# Covering the helical face of a DUF47 family protein

A long, largely nonpolar helical surface poses a chemical problem: a binder must cover its hydrocarbon side chains while accommodating the polar and charged groups scattered among them. The target here, a bacterial DUF47 family protein, presented such a surface to a 76-residue minibinder of two helices joined by a loop.

Target sequence: MAITPLQLNSLITEARKARQALDKVLDYADLISKYAKDLPDEVGKLESGIRDCASEIERQIEEIRYHIYTVLNGMSVDPDEVKNAADKLLLYQGDISQIIEWVEEQKKGHEENSYWWRYWQAVSEVLRKRK

Starting binder: MKRRKRRRRRRDRERLRRRIERVAESYERALEPFEEGIEVVSSSGGEDNEELIKILEELYEIFKEQYDEFVKLFKQ

In silico complex, binder last:
């Protein structure tokens, strides 16, 4: 099955959540150090193991993020999807100039020439032709 | 598009899926030390045991939730 840009975006979101979770893990590891001063060495080894696991998972997540962007930014924007997006936007709001402004703002949230930048640029172009 | 571009994108997506699977496996392996650590703390005396057990349980939940999320992605 072909993976879609939206599915790739979902993976990026999960990667971000995982990074945030790893930040919490490191905060808790610091608390283990605080509370474990008088406990057996096994607890200290657990803390070290937690940090090592978090570092390895973080590295793996960075590899996934890089891979996702490589795949996503190599994809072509589908003109039918762009037309459908423009049609849907016009159904929800009547002021085409405000819709174009909103679309340009979405575009600015992405690196130039990335997939989503090119997607929103194409949507903007369709809307401008209909204005 | 071209058939050759479609095959390359398929191989790229298969590699991505395998990377996601490896993350899930890493989370799964991380869960085992927490269970052992909770047993060690539970068997030890000390005023801080309840707080430390709570911290370990929160860490377990974080890793378990991430494992479950990556398993879902991998199985799709």
């Amino acid at each position: 099955m072909a993976i879609t840009p939206l599915q790739l975006n979902s993976l990026i979101t999960e990667a971000r959540k995982a990074r945030q979770a790893l930040d919490k893990v490191l905060d808790y590891a610091d608390l283990i150090s605080k509370y474990a001063k008088d406990l057996p060495d096994e607890v200290g080894k657990l803390e070290s193991g937690i940090r090592d696991c978090a570092s390895e998972i973080e590295r793996q997540i960075e590899e996934i993020r890089y891979h996702i962007y490589t795949v996503l930014n190599g994809m072509s924007v589908d003109p039918d999807e762009v037309k459908n997006a423009a049609d849907k936007l016009l159904l929800y709001q009547g002021d085409i100039s405000q819709i174009i402004e909103w679309v340009e703002e979405q575009k600015k949230g992405h690196e130039e020439n990335s997939y989503w930048w090119r997607y929103w640029q194409a949507v903007s172009e369709v809307l401008r032709k209909r204005k | 598009m071209k058939r050759r571009k479609r095959r390359r994108r398929r191989r790229d997506r298969e590699r991505l899926r395998r990377r996601i699977e490896r993350v899930a496996e890493s989370y799964e392996r991380a869960l085992e030390p927490f269970e052992e650590g909770i047993e060690v703390v539970s068997s030890s005396g000390g005023e801080d045991n309840e707080e430390l057990i709570k911290i370990l349980e929160e860490l377990y939940e974080i890793f378990k939730e991430q494992y479950d999320e990556f398993v879902k992605l991998f199985k799709q």

All structures and effects on binding were computed, and none was measured. Each round mutated the incumbent, the best binder so far, and was judged against it.

## The loop and the helix faces

In round 1, predicted binding rose with the loop mutation D48N, which became the incumbent. Asn48 lay against the target's Tyr35, as Asp48 had. Elsewhere, binder Glu58 gained a hydrogen bond to target Tyr28, while binder Ile62 lost contact with target Ala21 and Lys24. A neutral amide may have been easier than a carboxylate to shield from water beside an aromatic ring.

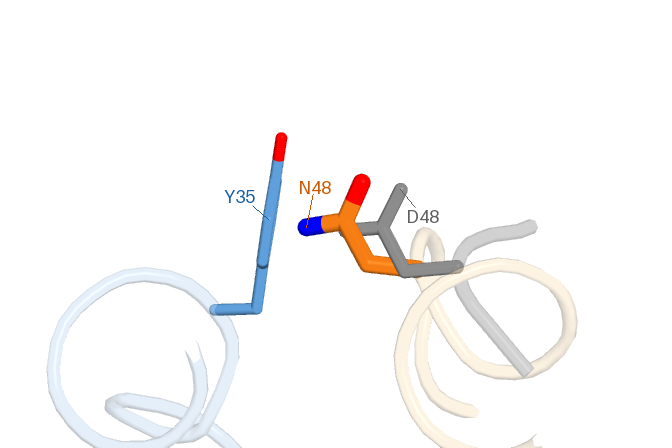
D48N beside target Tyr35, with the old side chain gray, the new one orange and target residues blue. Each close-up shows one of several predicted models, with close polar atoms joined by dashes; the text follows the consensus of the predictions, so the two can differ.

With Y27V introduced in round 2, modelled affinity fell sharply. Tyr27, on helix 1, had rested against the target's Ile57, and the variant could not be placed reliably. Valine probably lacked the ring's reach, and its β-branching is also less favorable in a helix.

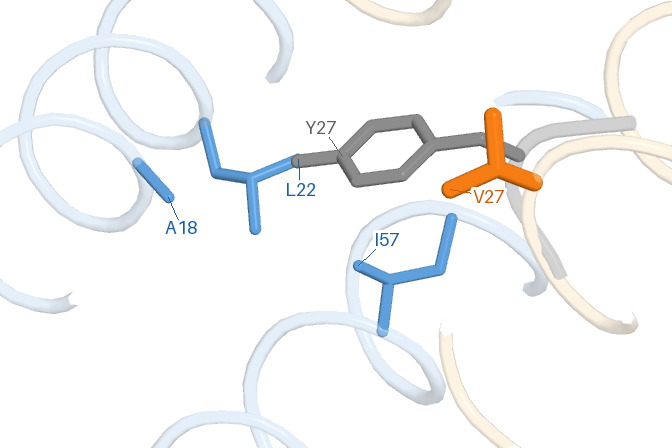
Y27V with target Ala18, Leu22 and Ile57.

Our model suggested that round 3's pair, I20V and Q66D, severely hindered recognition. Ile20 on helix 1 had touched target Leu11, and Gln66 on helix 2 had covered target Ala18 and Ala21. No dependable complex emerged. Both side chains became shorter and one acquired a charge, but this round could not apportion the loss.

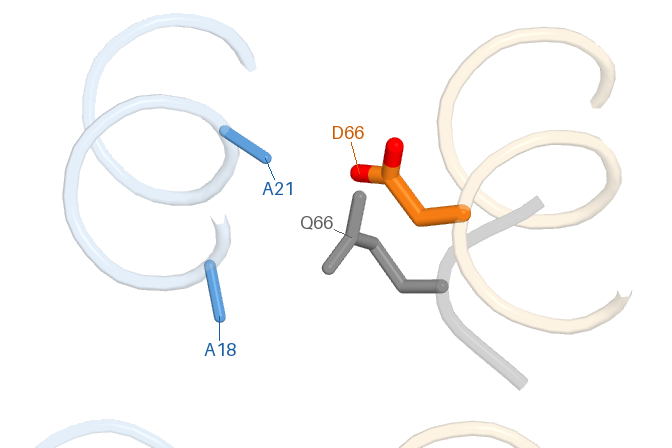
Q66D, overlaid on the incumbent's structure, with target Ala18 and Ala21.

## Helix 1 and its polar partners

Introduced in round 4, R19Q was a predicted improvement and was carried forward. Arg19 had formed a salt bridge with target Glu63, leaned on Ile64 and His67, and hydrogen-bonded to His67. Gln19 kept only the Ile64 contact and the hydrogen bond. The salt bridge thus appeared dispensable, perhaps because an exposed ion pair barely repays the cost of displacing water.

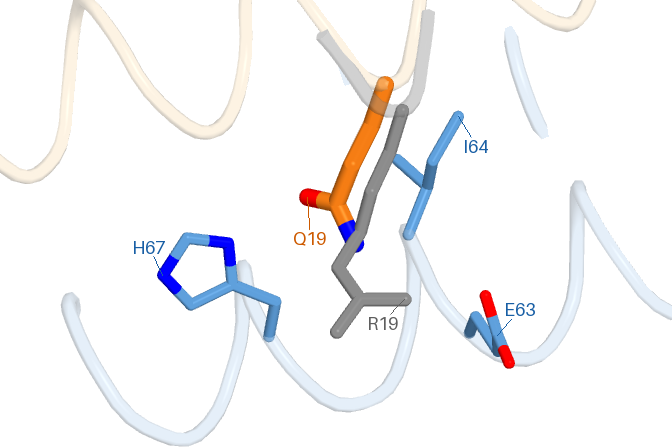
R19Q with target Glu63, Ile64 and His67.

In round 5, Q19Y with A30W left expected affinity about the same, so the incumbent stayed. Tyr19 retained the hydrogen bond to target His67 and lay across Glu63, Ile64 and His67. Where Ala30 had met only target Cys53, Trp30 also reached Gly49 and Ile50. The extra contact brought no net benefit, although the two mutations could have offset each other.

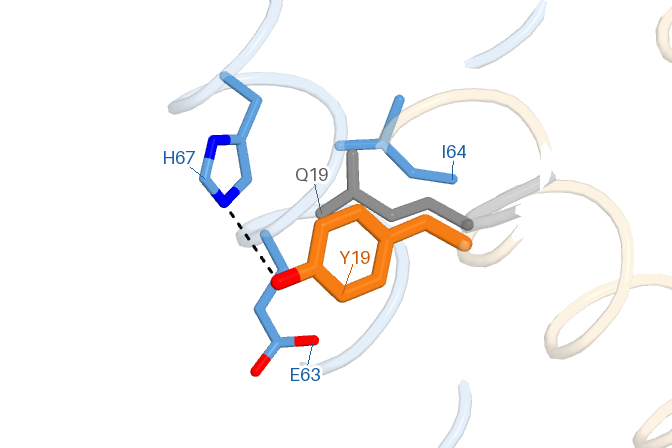
Q19Y with target Glu63, Ile64 and His67.

Round 6's variant, S26V, was predicted to be a much weaker binder. Ser26 had touched target Ile57 and hydrogen-bonded to Gln60. Val26 met Ile57 and Glu56 but had no hydroxyl to offer Gln60, which suggested that the small polar group was worth more than added hydrocarbon.

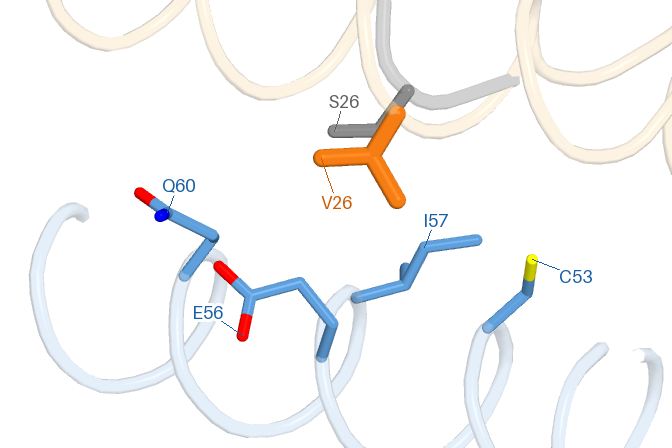
S26V with target Cys53, Glu56, Ile57 and Gln60.

## Side chains along both helices

Given L52R in round 7, computed binding dropped steeply. Leu52, early in helix 2, had nestled among the target's Ile32, Tyr35, Ala36 and Leu39. The arginine variant had no reliable placement, plausibly because this nonpolar cluster could not compensate for burying a charge.

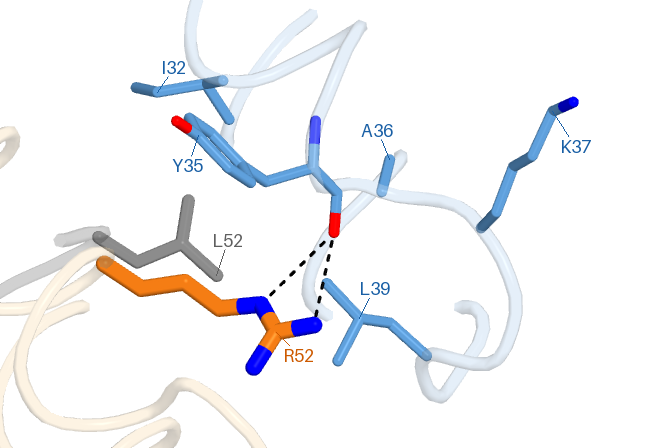
L52R with target Ile32, Tyr35, Ala36, Lys37 and Leu39.

With I20V introduced alone in round 8, predicted affinity fell heavily. Val20 lost isoleucine's contact with target Leu11 and only grazed Ile64. Removing one methylene group was therefore enough for a large loss, which could account for round 3 and left the effect of Q66D unknown.

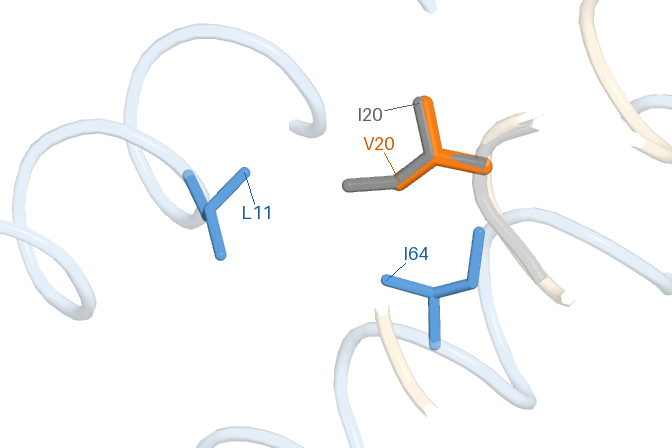
I20V with target Leu11 and Ile64.

For round 9, our model suggested that E58K with F70Y greatly hindered recognition. On helix 2, Glu58 had lain against target Tyr28 and Phe70 against Ala18. The variant's position on the target was uncertain. Either the reversed charge or a hydroxyl added at a nonpolar contact might have been responsible.

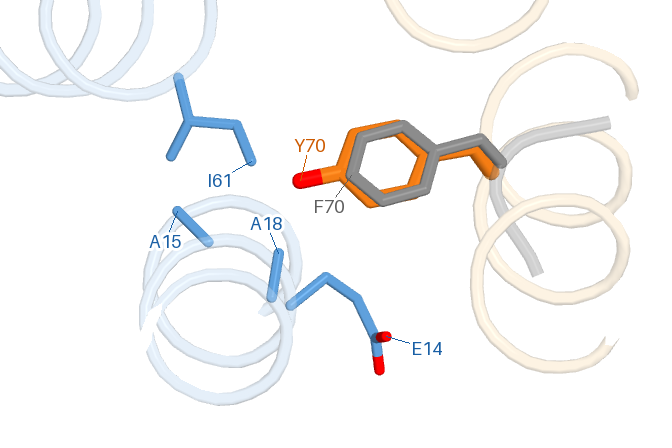
F70Y with target Glu14, Ala15, Ala18 and Ile61.

In round 10, I20W with L52I was a major predicted setback. Trp20 kept the contact with target Leu11 and added Ile64. Ile52 retained target Tyr35, Ala36 and Leu39 but lost Ile32. Both residues remained hydrophobic, so a mismatch of shape seemed likely, though neither was tested alone.

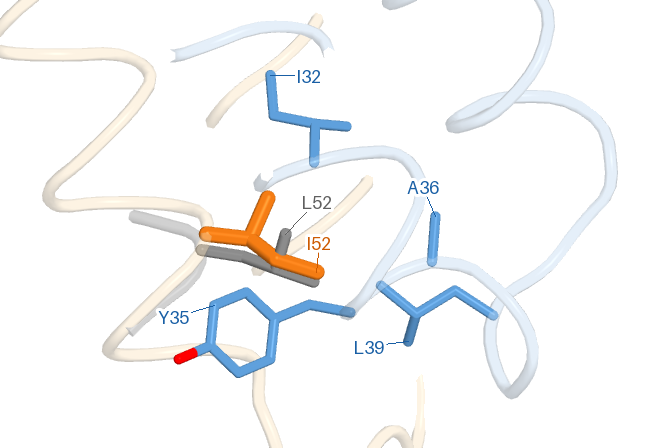
L52I with target Ile32, Tyr35, Ala36 and Leu39.

Round 11 combined F34K and E51L, which greatly decreased modelled affinity. Phe34 on helix 1 had covered target Ile50, and Glu51 on helix 2 had rested on Tyr35. No trustworthy arrangement was found for the variant. Replacing an aromatic ring with a charge beside isoleucine was a plausible cause, but the pairing left this unproven.

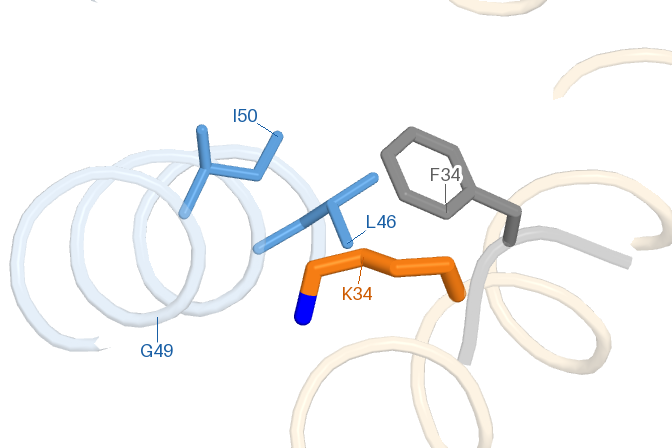
F34K, overlaid on the incumbent's structure, with target Leu46, Gly49 and Ile50.

## The surfaces near target His67 and Tyr35

Round 12's variant, R15L with E51I, was predicted to be a stronger binder and became the incumbent. Leu15 touched target His67 and Ile51 touched Tyr35, like the residues they replaced. Hydrogen bonds appeared from binder Asp12 to His67 and from binder Asn48 to the backbone of Tyr35, while binder Gln66 left target Ala18. Hydrocarbon may have suited these rings better than charged groups, but neither mutation could be credited separately.

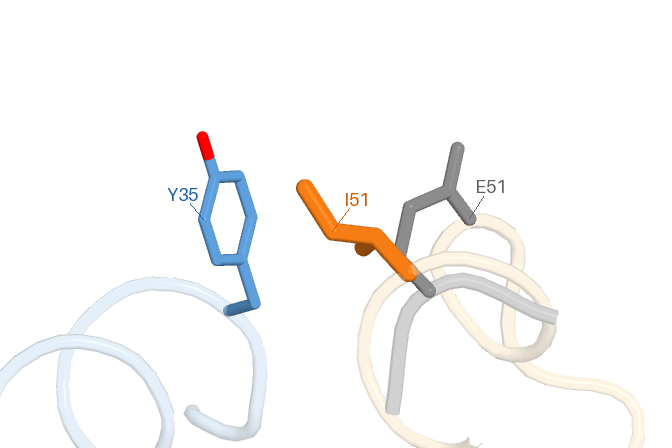
E51I beside target Tyr35.

Given V23A in round 13, predicted binding dropped a long way. Val23, midway along helix 1, had pressed against target Gln60, whereas Ala23 only brushed Gln60 and Ile64. Binder Asp12 also lost its hydrogen bond, and binder Pro33 and Phe63 lost contacts. The smaller residue probably left a gap that unsettled the wider interface.

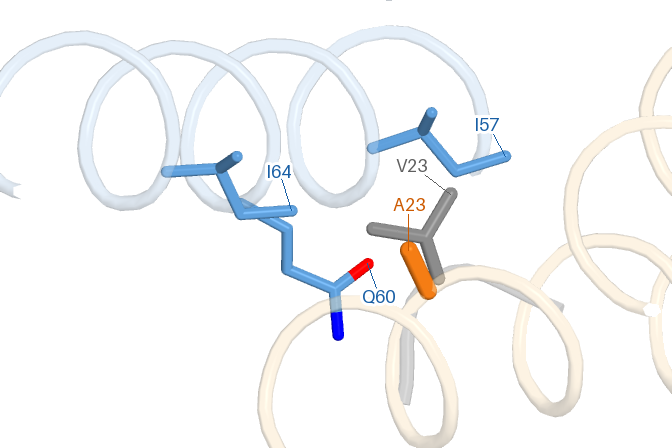
V23A with target Ile57, Gln60 and Ile64.

With I55L on helix 2 in round 14, computed affinity fell. Both isomers contacted target Tyr28, Leu31 and Ile32, and the variant even gained a hydrogen bond from binder Glu58 to Tyr28. The contacts did not explain the decline.

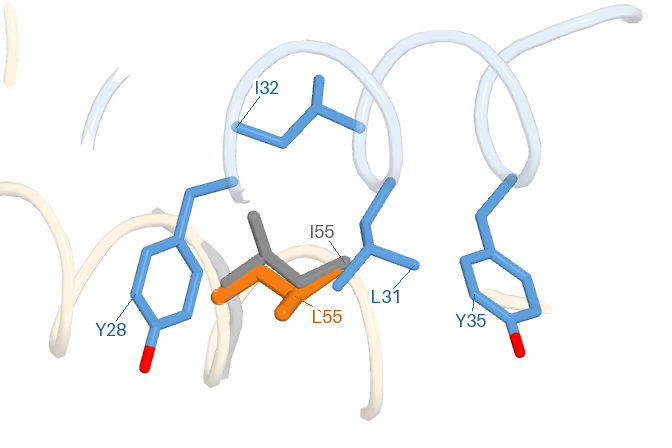
I55L with target Tyr28, Leu31, Ile32 and Tyr35.

## The binder's two ends

In round 15, our model suggested that L73I strongly hindered recognition. Leu73, near the end of helix 2, had touched target Glu14, and Ile73 added Leu11. On helix 1, however, binder Arg9 lost target Ala2 and Met75, and binder Asp12 lost its hydrogen bond to His67. Branching closer to the backbone may have shifted how both ends sat.

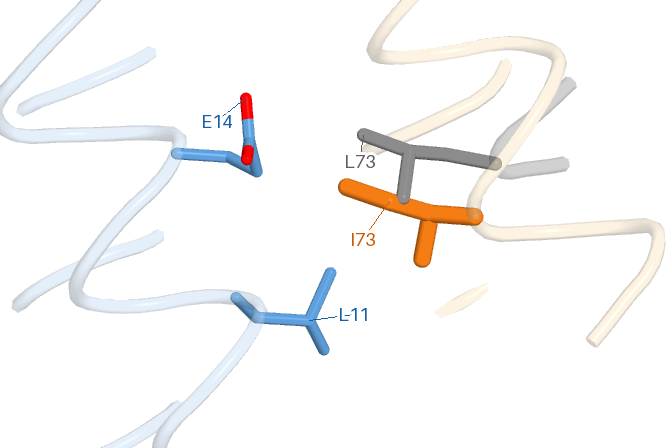
L73I with target Leu11 and Glu14.

Introduced together in round 16, D12R and L73I were a large predicted setback. Asp12 had hydrogen-bonded to target His67 and touched Val71, whereas Arg12 offered only a backbone hydrogen bond to His67. Ile73 again met target Leu11 and Glu14, and binder Arg9 lost the same partners. Since L73I alone had caused a large loss, D12R's own effect remained unclear.

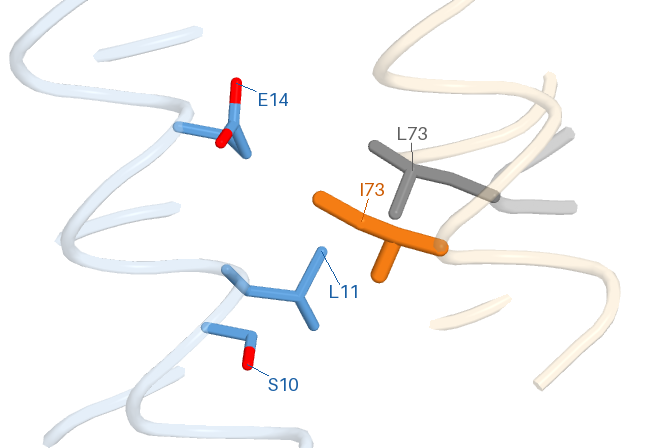
L73I with target Ser10, Leu11 and Glu14.

In round 17, R10D did not appreciably alter expected affinity, and the incumbent stayed. Arg10 had rested on target Met1, which Asp10 scarcely reached. Binder Arg9 and Arg13 also lost contacts with target Met75 and Ile3. These peripheral contacts apparently contributed little.

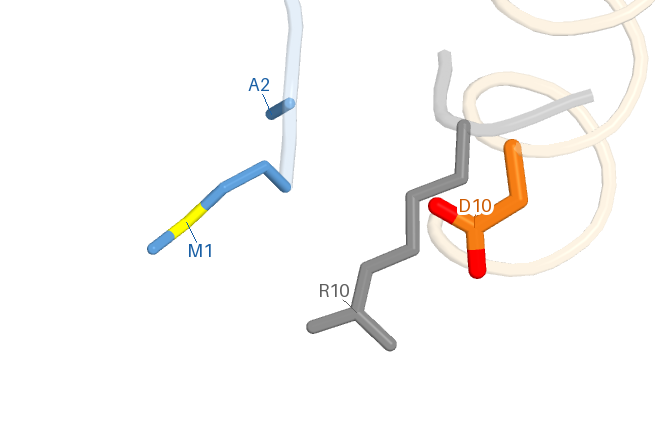
R10D with target Met1 and Ala2.

## What this target wants

The best design was round 12's, carrying R15L, R19Q, D48N and E51I. Its interface was modelled with confidence, and its predicted binding far exceeded that of the starting binder.

Final binder: MKRRKRRRRRRDRELLRRQIERVAESYERALEPFEEGIEVVSSSGGENNEILIKILEELYEIFKEQYDEFVKLFKQ

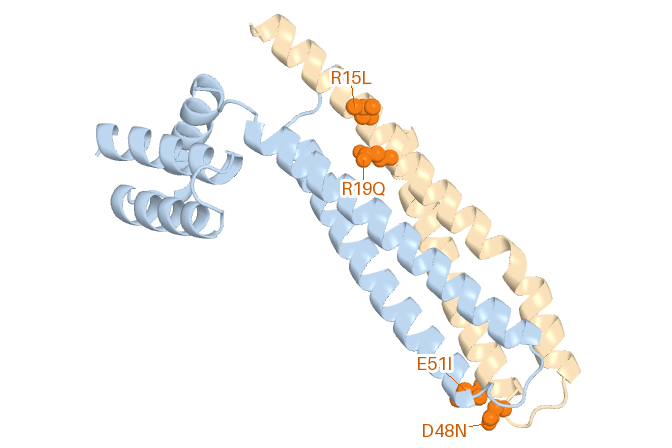
The final complex, with the target pale blue, the binder pale orange and side chains differing from the start as orange spheres.

The predictions favored closely fitted hydrophobic side chains along both binder helices: Ile20, Val23 and Tyr27 on the first, and Leu52, Ile55 and Leu73 on the second. Binder Phe34 and Phe70 also covered nonpolar target residues, but were changed only in pairs.

Among polar groups, they favored binder Ser26 bonded to target Gln60 and a neutral Gln19 bonded to target His67. Beside the target's rings, they preferred uncharged residues: Asn48 at Tyr35 and, as a pair, Leu15 at His67 and Ile51 at Tyr35.

The changes to avoid, by these predictions, were shrinking binder positions 20, 23 or 27, removing the hydroxyl at 26, placing a charge at 52, and exchanging leucine and isoleucine at 55 or 73. Added contacts alone were a poor guide to predicted affinity.